Engineer: The target is a putative Zn-dependent protease from Pseudomonadota: MNDDMLDRLRAQTGGVRDGALLRFSIANTLLGLSRYAEAADEFREALRFDPTYSAAWKLLGKALLAANDEPGAAAAWTSGIEAAVRRGDKQAEKEMTVFLRRLPGQ

The starting binder is a nanobody, numbered sequentially along its chain: AVQLQASGGGFVQPGGSLRLSCAASGFTFLIDAMGWFRQAPGKEREFVSAINLNDGSTYYADSVKGRFTISRDNSKNTVYLQMNSLRAEDTATYYCAAAFDSSLLAASLVNYWGQGTQVTVSS

Here is the predicted structure of the unmutated complex.
Amino acid sequence: MNDDMLDRLRAQTGGVRDGALLRFSIANTLLGLSRYAEAADEFREALRFDPTYSAAWKLLGKALLAANDEPGAAAAWTSGIEAAVRRGDKQAEKEMTVFLRRLPGQ
Amino acid sequence: AVQLQASGGGFVQPGGSLRLSCAASGFTFLIDAMGWFRQAPGKEREFVSAINLNDGSTYYADSVKGRFTISRDNSKNTVYLQMNSLRAEDTATYYCAAAFDSSLLAASLVNYWGQGTQVTVSS
């Protein structure tokens, strides 16, 4: 993935285009670059803008697990399931339930 | 990171068959979808087929429905594209793709690309 794309996206933070979708795009780019802790930080920013953003919860947990933060991953998917239940997002609820069940520390 | 290794391309006559394979390695828990795109010379890379790695749902471009079948092995680290009834217009470089999102239907959604493998359908 291209660092120039990351720079362009980051230039828009703090402005009128800042929001859940922008932060998710930054986080997604960082995740593809294997910058897991930075990706997690930006997924959390996306969730500050929209706490019901199921894709952001799902990928926050994956980023934290990739960074060897298994408790953080479990917490992210637990919170993501609660949010998915509140908005009726059965697919996201099912996916994150599977991710939680597959954690090695179970 | 995830690495994708594609294989199985080749030369085949119209009406023939080929099977492409793509093996994923690395932190494969990051990806929820794998699939195939293709690019003919002078054309944009276009969607061919994808599979949702969580529930096994499959998706196909209209131009290949009924002729191509995407599948996966039990480990879910390898996907296959069975290409039957091949036509000259299927000639392209085929790229394995993987995505964080389970709905991999456009090139803009791809997070990891494999190396291309050439498929040539010619008399």

Analyst: Structures and outcomes alike are computed, so a prediction rather than an assay decides each verdict.

Engineer: Which way does predicted affinity move with L30D, in the binder's CDR1?

Analyst: It stays about level, so the starting design remains the baseline. L30 rests against target L31 and makes a backbone hydrogen bond to target K62, while aspartate finds no lasting partner. Binder F29 shifts from target L65 toward L31 and Y36, which may compensate.

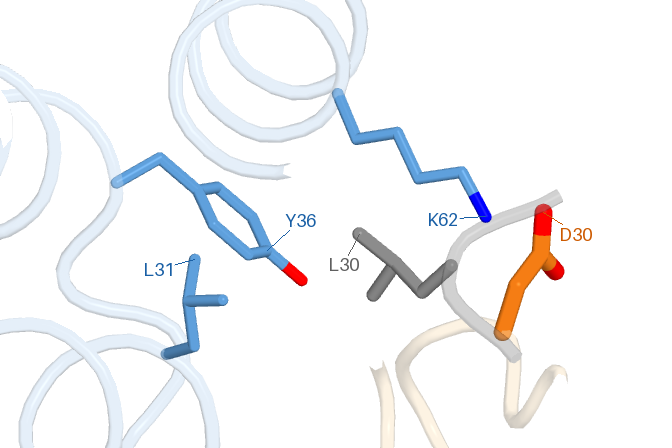
L30D near target L31, Y36 and K62, with the old side chain gray, the new one orange and target residues blue. Throughout, dashed lines are the polar contacts of just the one model drawn; the text follows the consensus of the predictions, so the two can differ.

Engineer: Is the N54L mutant, in CDR2, expected to bind worse?

Analyst: No, better, and it becomes the baseline. Asparagine only grazes target E95 and F99, whereas leucine packs against both. A nonpolar side chain probably suits the phenyl ring and the glutamate's carbon stem on this helical surface.

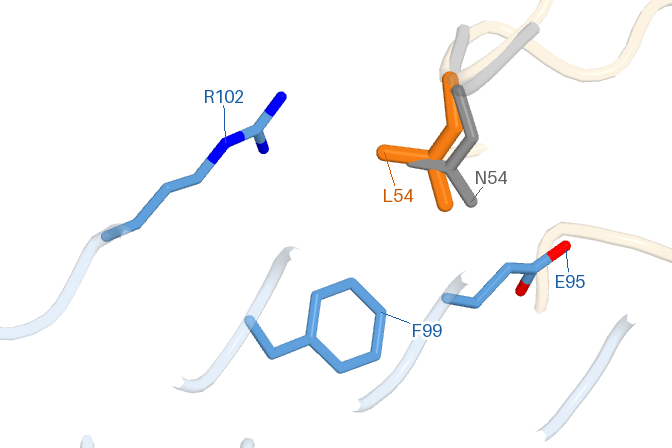
N54L beside target E95, F99 and R102.

Engineer: Give a verdict on L30W: tighter, looser or the same predicted binding?

Analyst: Looser, so leucine stays. Tryptophan lies against target K62 and L65, but the backbone hydrogen bond to K62 disappears, and binder F29 loses its contact with L65. The bulky ring may be displacing its neighbor.

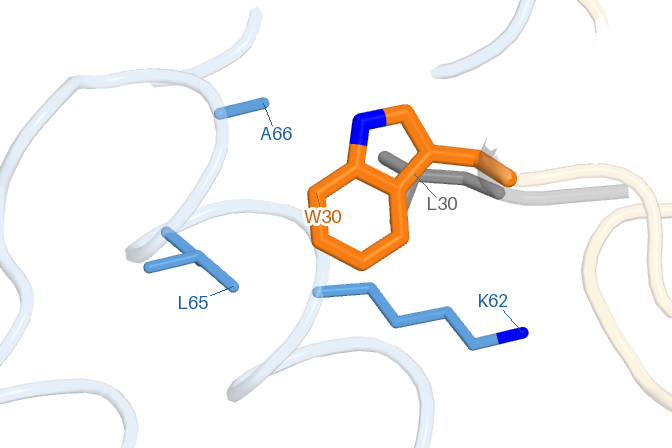
L30W beside target K62, L65 and A66.

Engineer: Where does computed affinity go with F29T+L54V, in CDR1 and CDR2?

Analyst: Essentially nowhere, and the baseline stands. Threonine gives up F29's packing on target L65. Valine keeps target F99 and trades E95 for V98, so that patch still has a hydrophobic partner. Binder F100 also gains contact with target L59, and the gains and losses may cancel.

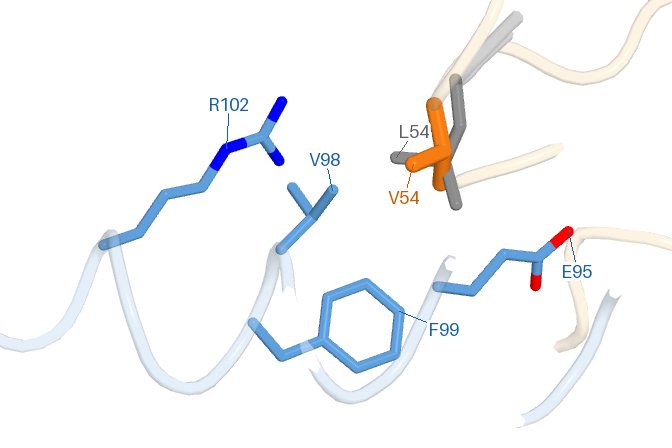
L54V beside target E95, V98, F99 and R102.

Engineer: Is D55T+F100L, in CDR2 and CDR3, predicted to bind worse?

Analyst: Yes, far worse. Threonine loses D55's hydrogen bond to target Q91, and binder N111 loses its bond to the backbone of target N28. Leucine preserves F100's contacts with target L31 and K62. This pair alone cannot show which substitution costs more.

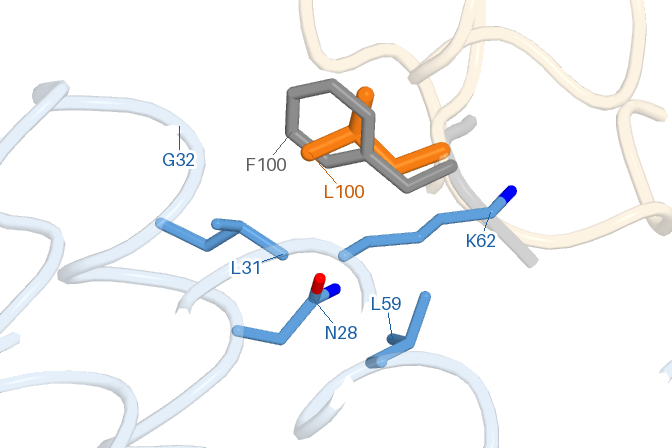
F100L among target N28, L31, G32, L59 and K62.

Engineer: Tighter, looser or the same for Y112W, in CDR3?

Analyst: Looser, by prediction. Tyrosine skims target G32, and tryptophan only brushes L31 and G32, so the larger ring adds little. Elsewhere, binder D55 loses its hydrogen bond to target Q91 while other packing grows. The contacts do not clearly explain the decline.

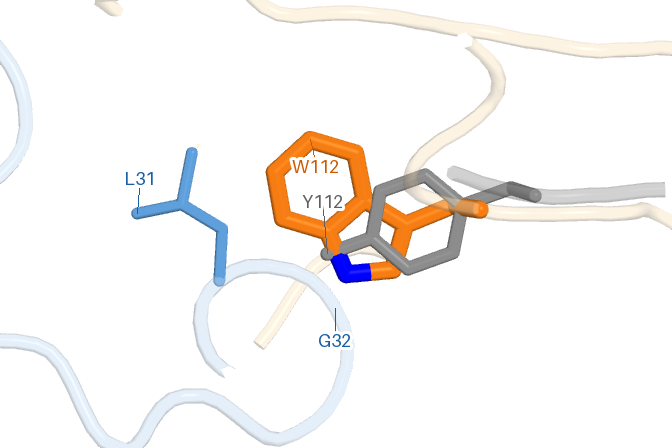
Y112W beside target L31 and G32.

Engineer: Which direction does modelled affinity take with N111P, also in CDR3?

Analyst: Upward, and N111P joins N54L in the baseline. Proline gives up asparagine's hydrogen bonds to target N28 and only just reaches target G32. However, binder F100 now packs against N28, and binder A1 and F27 engage target Y36. Proline restricts the backbone, so it may hold the loop in a shape that helps other residues fit.

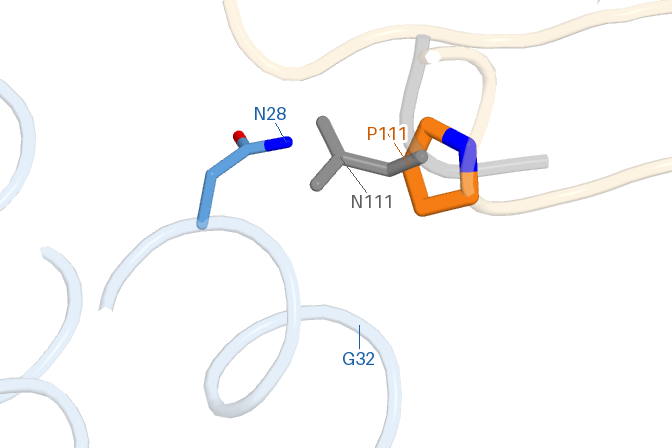
N111P beside target N28 and G32.

Engineer: Should we expect F29H to bind worse?

Analyst: Yes, the prediction is worse. F29 sits against target L65 and A66, while histidine makes no stable contact, and binder F27 comes away from target Y36. The more polar ring is probably a poorer match for that nonpolar patch.

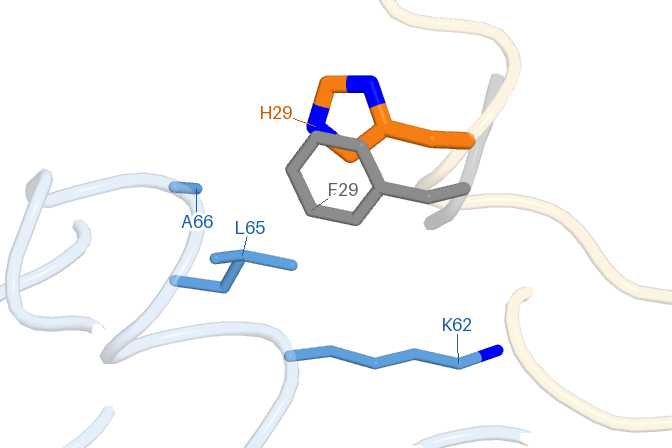
F29H beside target K62, L65 and A66.

Engineer: What is the verdict on F100L by itself?

Analyst: Much looser predicted binding. In this baseline, F100 spans target N28, L31, G32 and L59. Leucine retains only the L31 packing and the backbone hydrogen bond to target K62, and binder F27 again leaves target Y36. A flat ring seems to fill this site better than a branched chain, which may also account for the earlier D55T+F100L result.

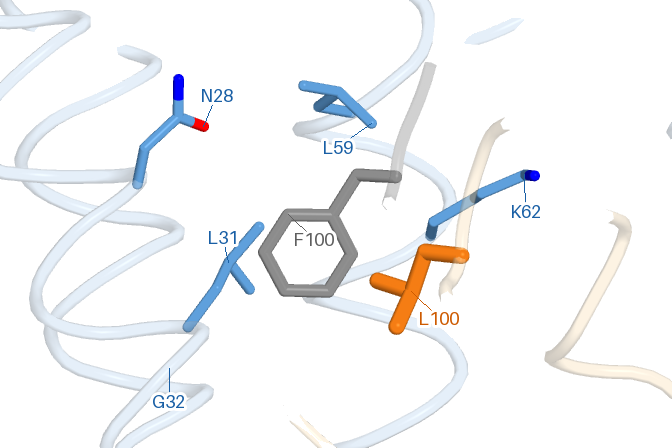
F100L among target N28, L31, G32, L59 and K62.

Engineer: How does predicted affinity move with F29L+L30D?

Analyst: Sharply downward, and the binder shifts its pose. Residue 29 moves from target L65 and A66 to L31 and Y36. Aspartate keeps the backbone bond to target K62 but loses leucine's packing there, and binder A1 and F27 lose their hold on Y36. New hydrogen bonds elsewhere apparently fail to compensate. L30D was neutral in the starting design, but that does not isolate F29L here.

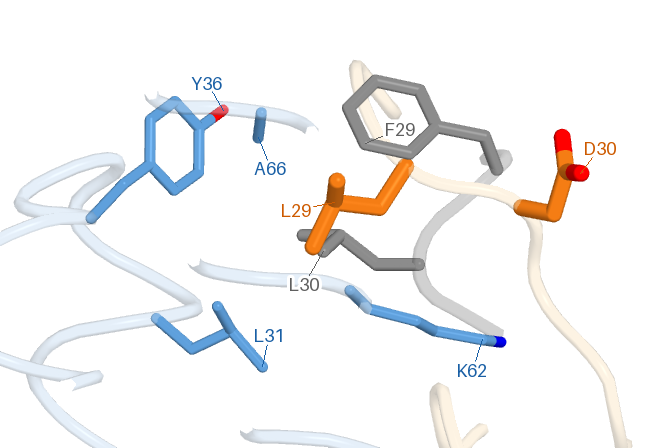
F29L+L30D near target L31, Y36, K62 and A66, with the old binder laid onto the new pose.

Engineer: Is L104M, in CDR3, predicted to bind worse?

Analyst: No, about equally, and the baseline keeps leucine. Both hydrophobic side chains lean on target F24. The longer, flexible methionine also reaches target N28, with no evident benefit.

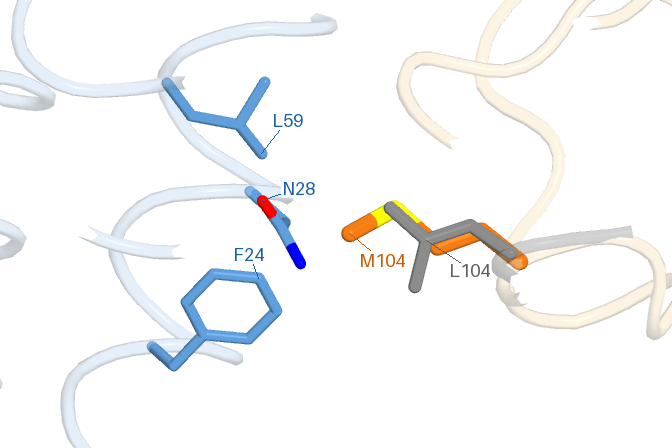
L104M beside target F24, N28 and L59.

Engineer: Tighter, looser or the same with L104A+L109K, both in CDR3?

Analyst: About the same in the prediction, so neither is kept. Alanine loses the packing on target F24, and lysine loses L109's faint touch on target N28. Neither leucine appears essential, although the substitutions could mask each other's effects.

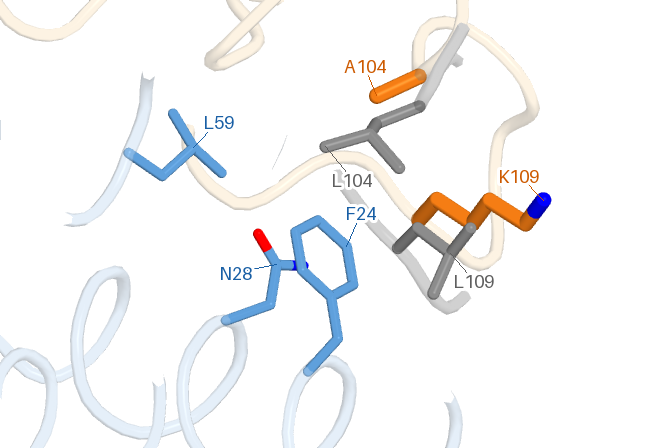
L104A+L109K near target F24, N28 and L59.

Engineer: Which way does computed affinity go with F29D+D55S?

Analyst: Downward. Aspartate at 29 abandons target L65 and A66 and merely grazes K62, while binder F27 loses target Y36. Serine drops D55's light contact with target Q91. A charge probably suits the nonpolar patch poorly, echoing F29H, though serine may contribute.

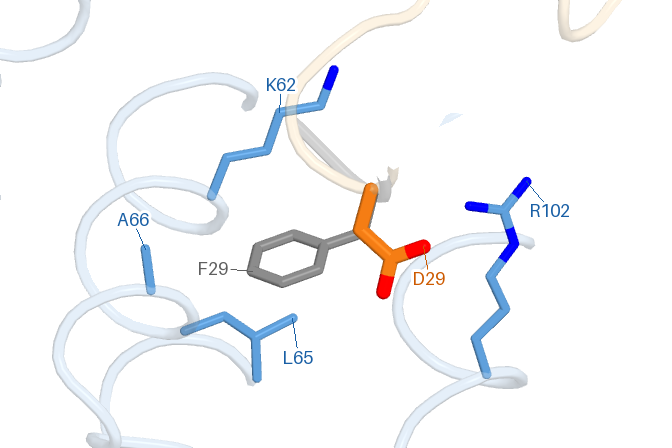
F29D near target K62, L65, A66 and R102.

Engineer: Is L54N+P111S expected to bind worse?

Analyst: Yes, worse. Asparagine keeps target F99 but loses the packing on E95, serine has no persistent contact, and binder L104 leaves target F24. The mutant removes both substitutions adopted so far, so the decline fits their earlier gains without showing which matters more.

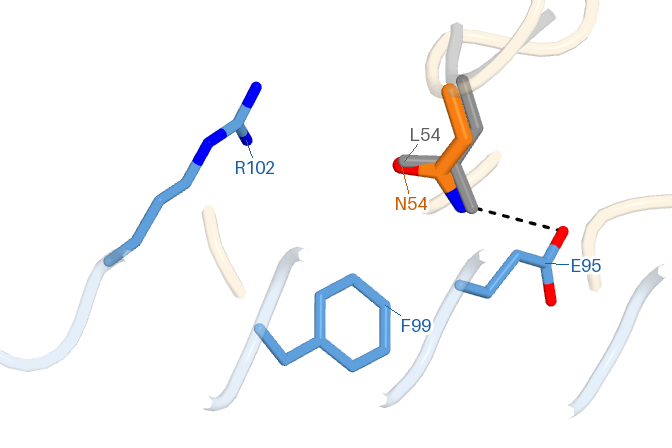
L54N beside target E95, F99 and R102.

Engineer: Your verdict on D32K+D101Q, in CDR1 and CDR3?

Analyst: Far looser, as predicted. In the baseline, binder D32 forms a salt bridge with target K62, and binder D101 with target K58. The mutant has no reliable placement, so its contacts are unknown. Removing both negative charges and adding a positive one near those lysines plausibly turns attraction into repulsion.

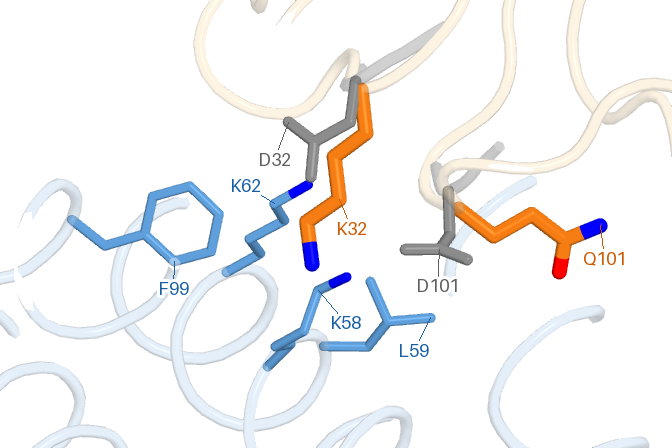
D32K+D101Q laid onto the earlier design's pose, near target K58, L59, K62 and F99.

Engineer: Where does predicted affinity head with D32W+Y112M?

Analyst: Steeply downward, and again the binding position is uncertain. Tryptophan is bulky and cannot replace D32's salt bridge to target K62, whereas Y112 only skims target L31 and G32. That makes position 32 the likelier cause, though no mutant changes it alone.

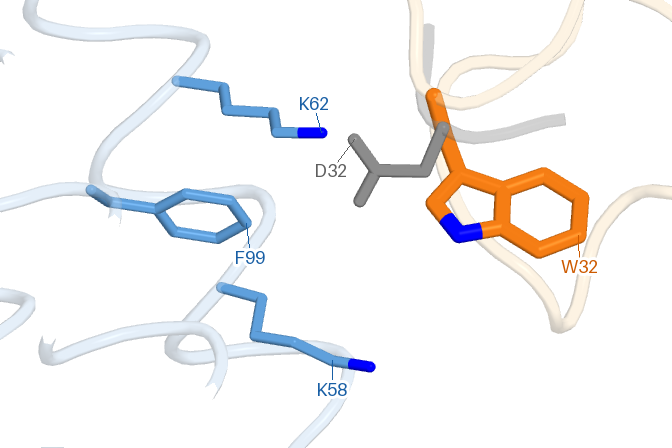
D32W near target K58, K62 and F99.

Engineer: Is L109P+Y112M modelled to bind worse?

Analyst: Yes, worse. Proline lightly touches target M5 and N28, methionine loses tyrosine's slight contacts, and binder F100 no longer packs against N28. Another proline may distort CDR3, or the loop may miss its tyrosine; this mutant cannot distinguish those explanations.

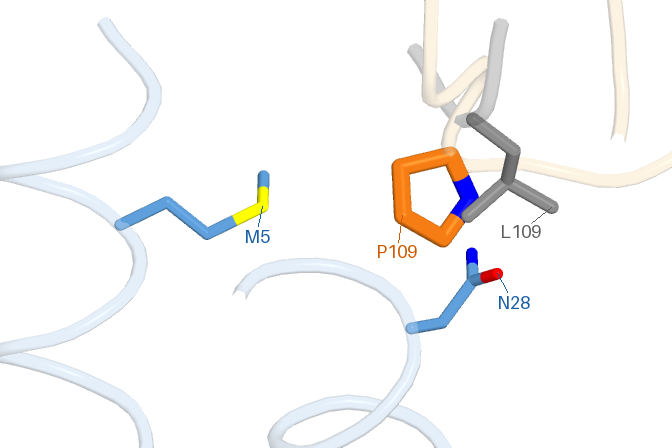
L109P beside target M5 and N28.

Engineer: Tighter, looser or the same for F100H+L109D?

Analyst: Tighter by prediction, and it becomes the baseline. Histidine keeps the packing on target L31 and L59 and the backbone bond to K62, and it hydrogen-bonds to target N28. Residue 109 goes from brushing N28 to making a backbone hydrogen bond with it, while binder Y112 takes over packing on target G32. A ring with a polar edge plausibly suits this mixed surface, but the credit belongs to the pair.

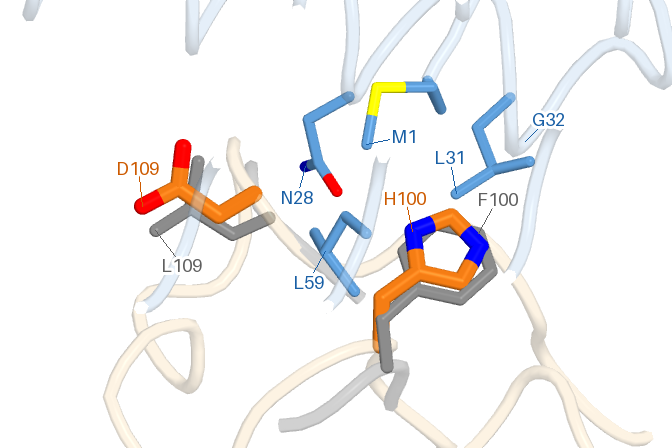
F100H+L109D among target M1, N28, L31, G32 and L59.

Engineer: Which design comes out best overall?

Analyst: N54L+F100H+L109D+N111P, which is predicted to bind far better than the start and has a confidently modelled interface: AVQLQASGGGFVQPGGSLRLSCAASGFTFLIDAMGWFRQAPGKEREFVSAINLLDGSTYYADSVKGRFTISRDNSKNTVYLQMNSLRAEDTATYYCAAAHDSSLLAASDVPYWGQGTQVTVSS

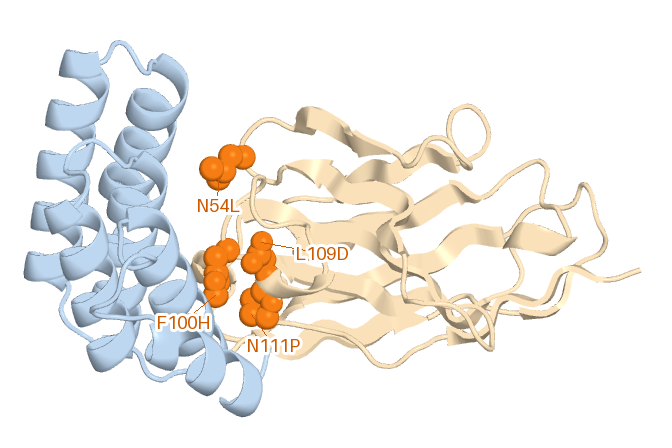
The whole final complex, with the target pale blue, the binder pale orange and side chains that differ from the start as orange spheres.

Engineer: What does this target want from a binder?

Analyst: The predictions favor acidic residues at binder positions 32 and 101, facing target K58 and K62, with nonpolar packing around them. Binder F29 covers target L65 and A66, binder F27 meets target Y36, and binder L30 lies along target K62. Position 54 favors a hydrophobic side chain such as leucine against target F99.

In CDR3, they favor proline at 111 and a flat ring at 100 over target L31 and L59, best of all histidine paired with D109, with both residues bonding to target N28. Binder position 104 is more forgiving.

They disfavor leucine at 100, tryptophan at 30 or 112, and combinations that remove D32. Replacing F29 usually lowers predicted affinity too, although threonine is tolerated alongside L54V in an earlier baseline.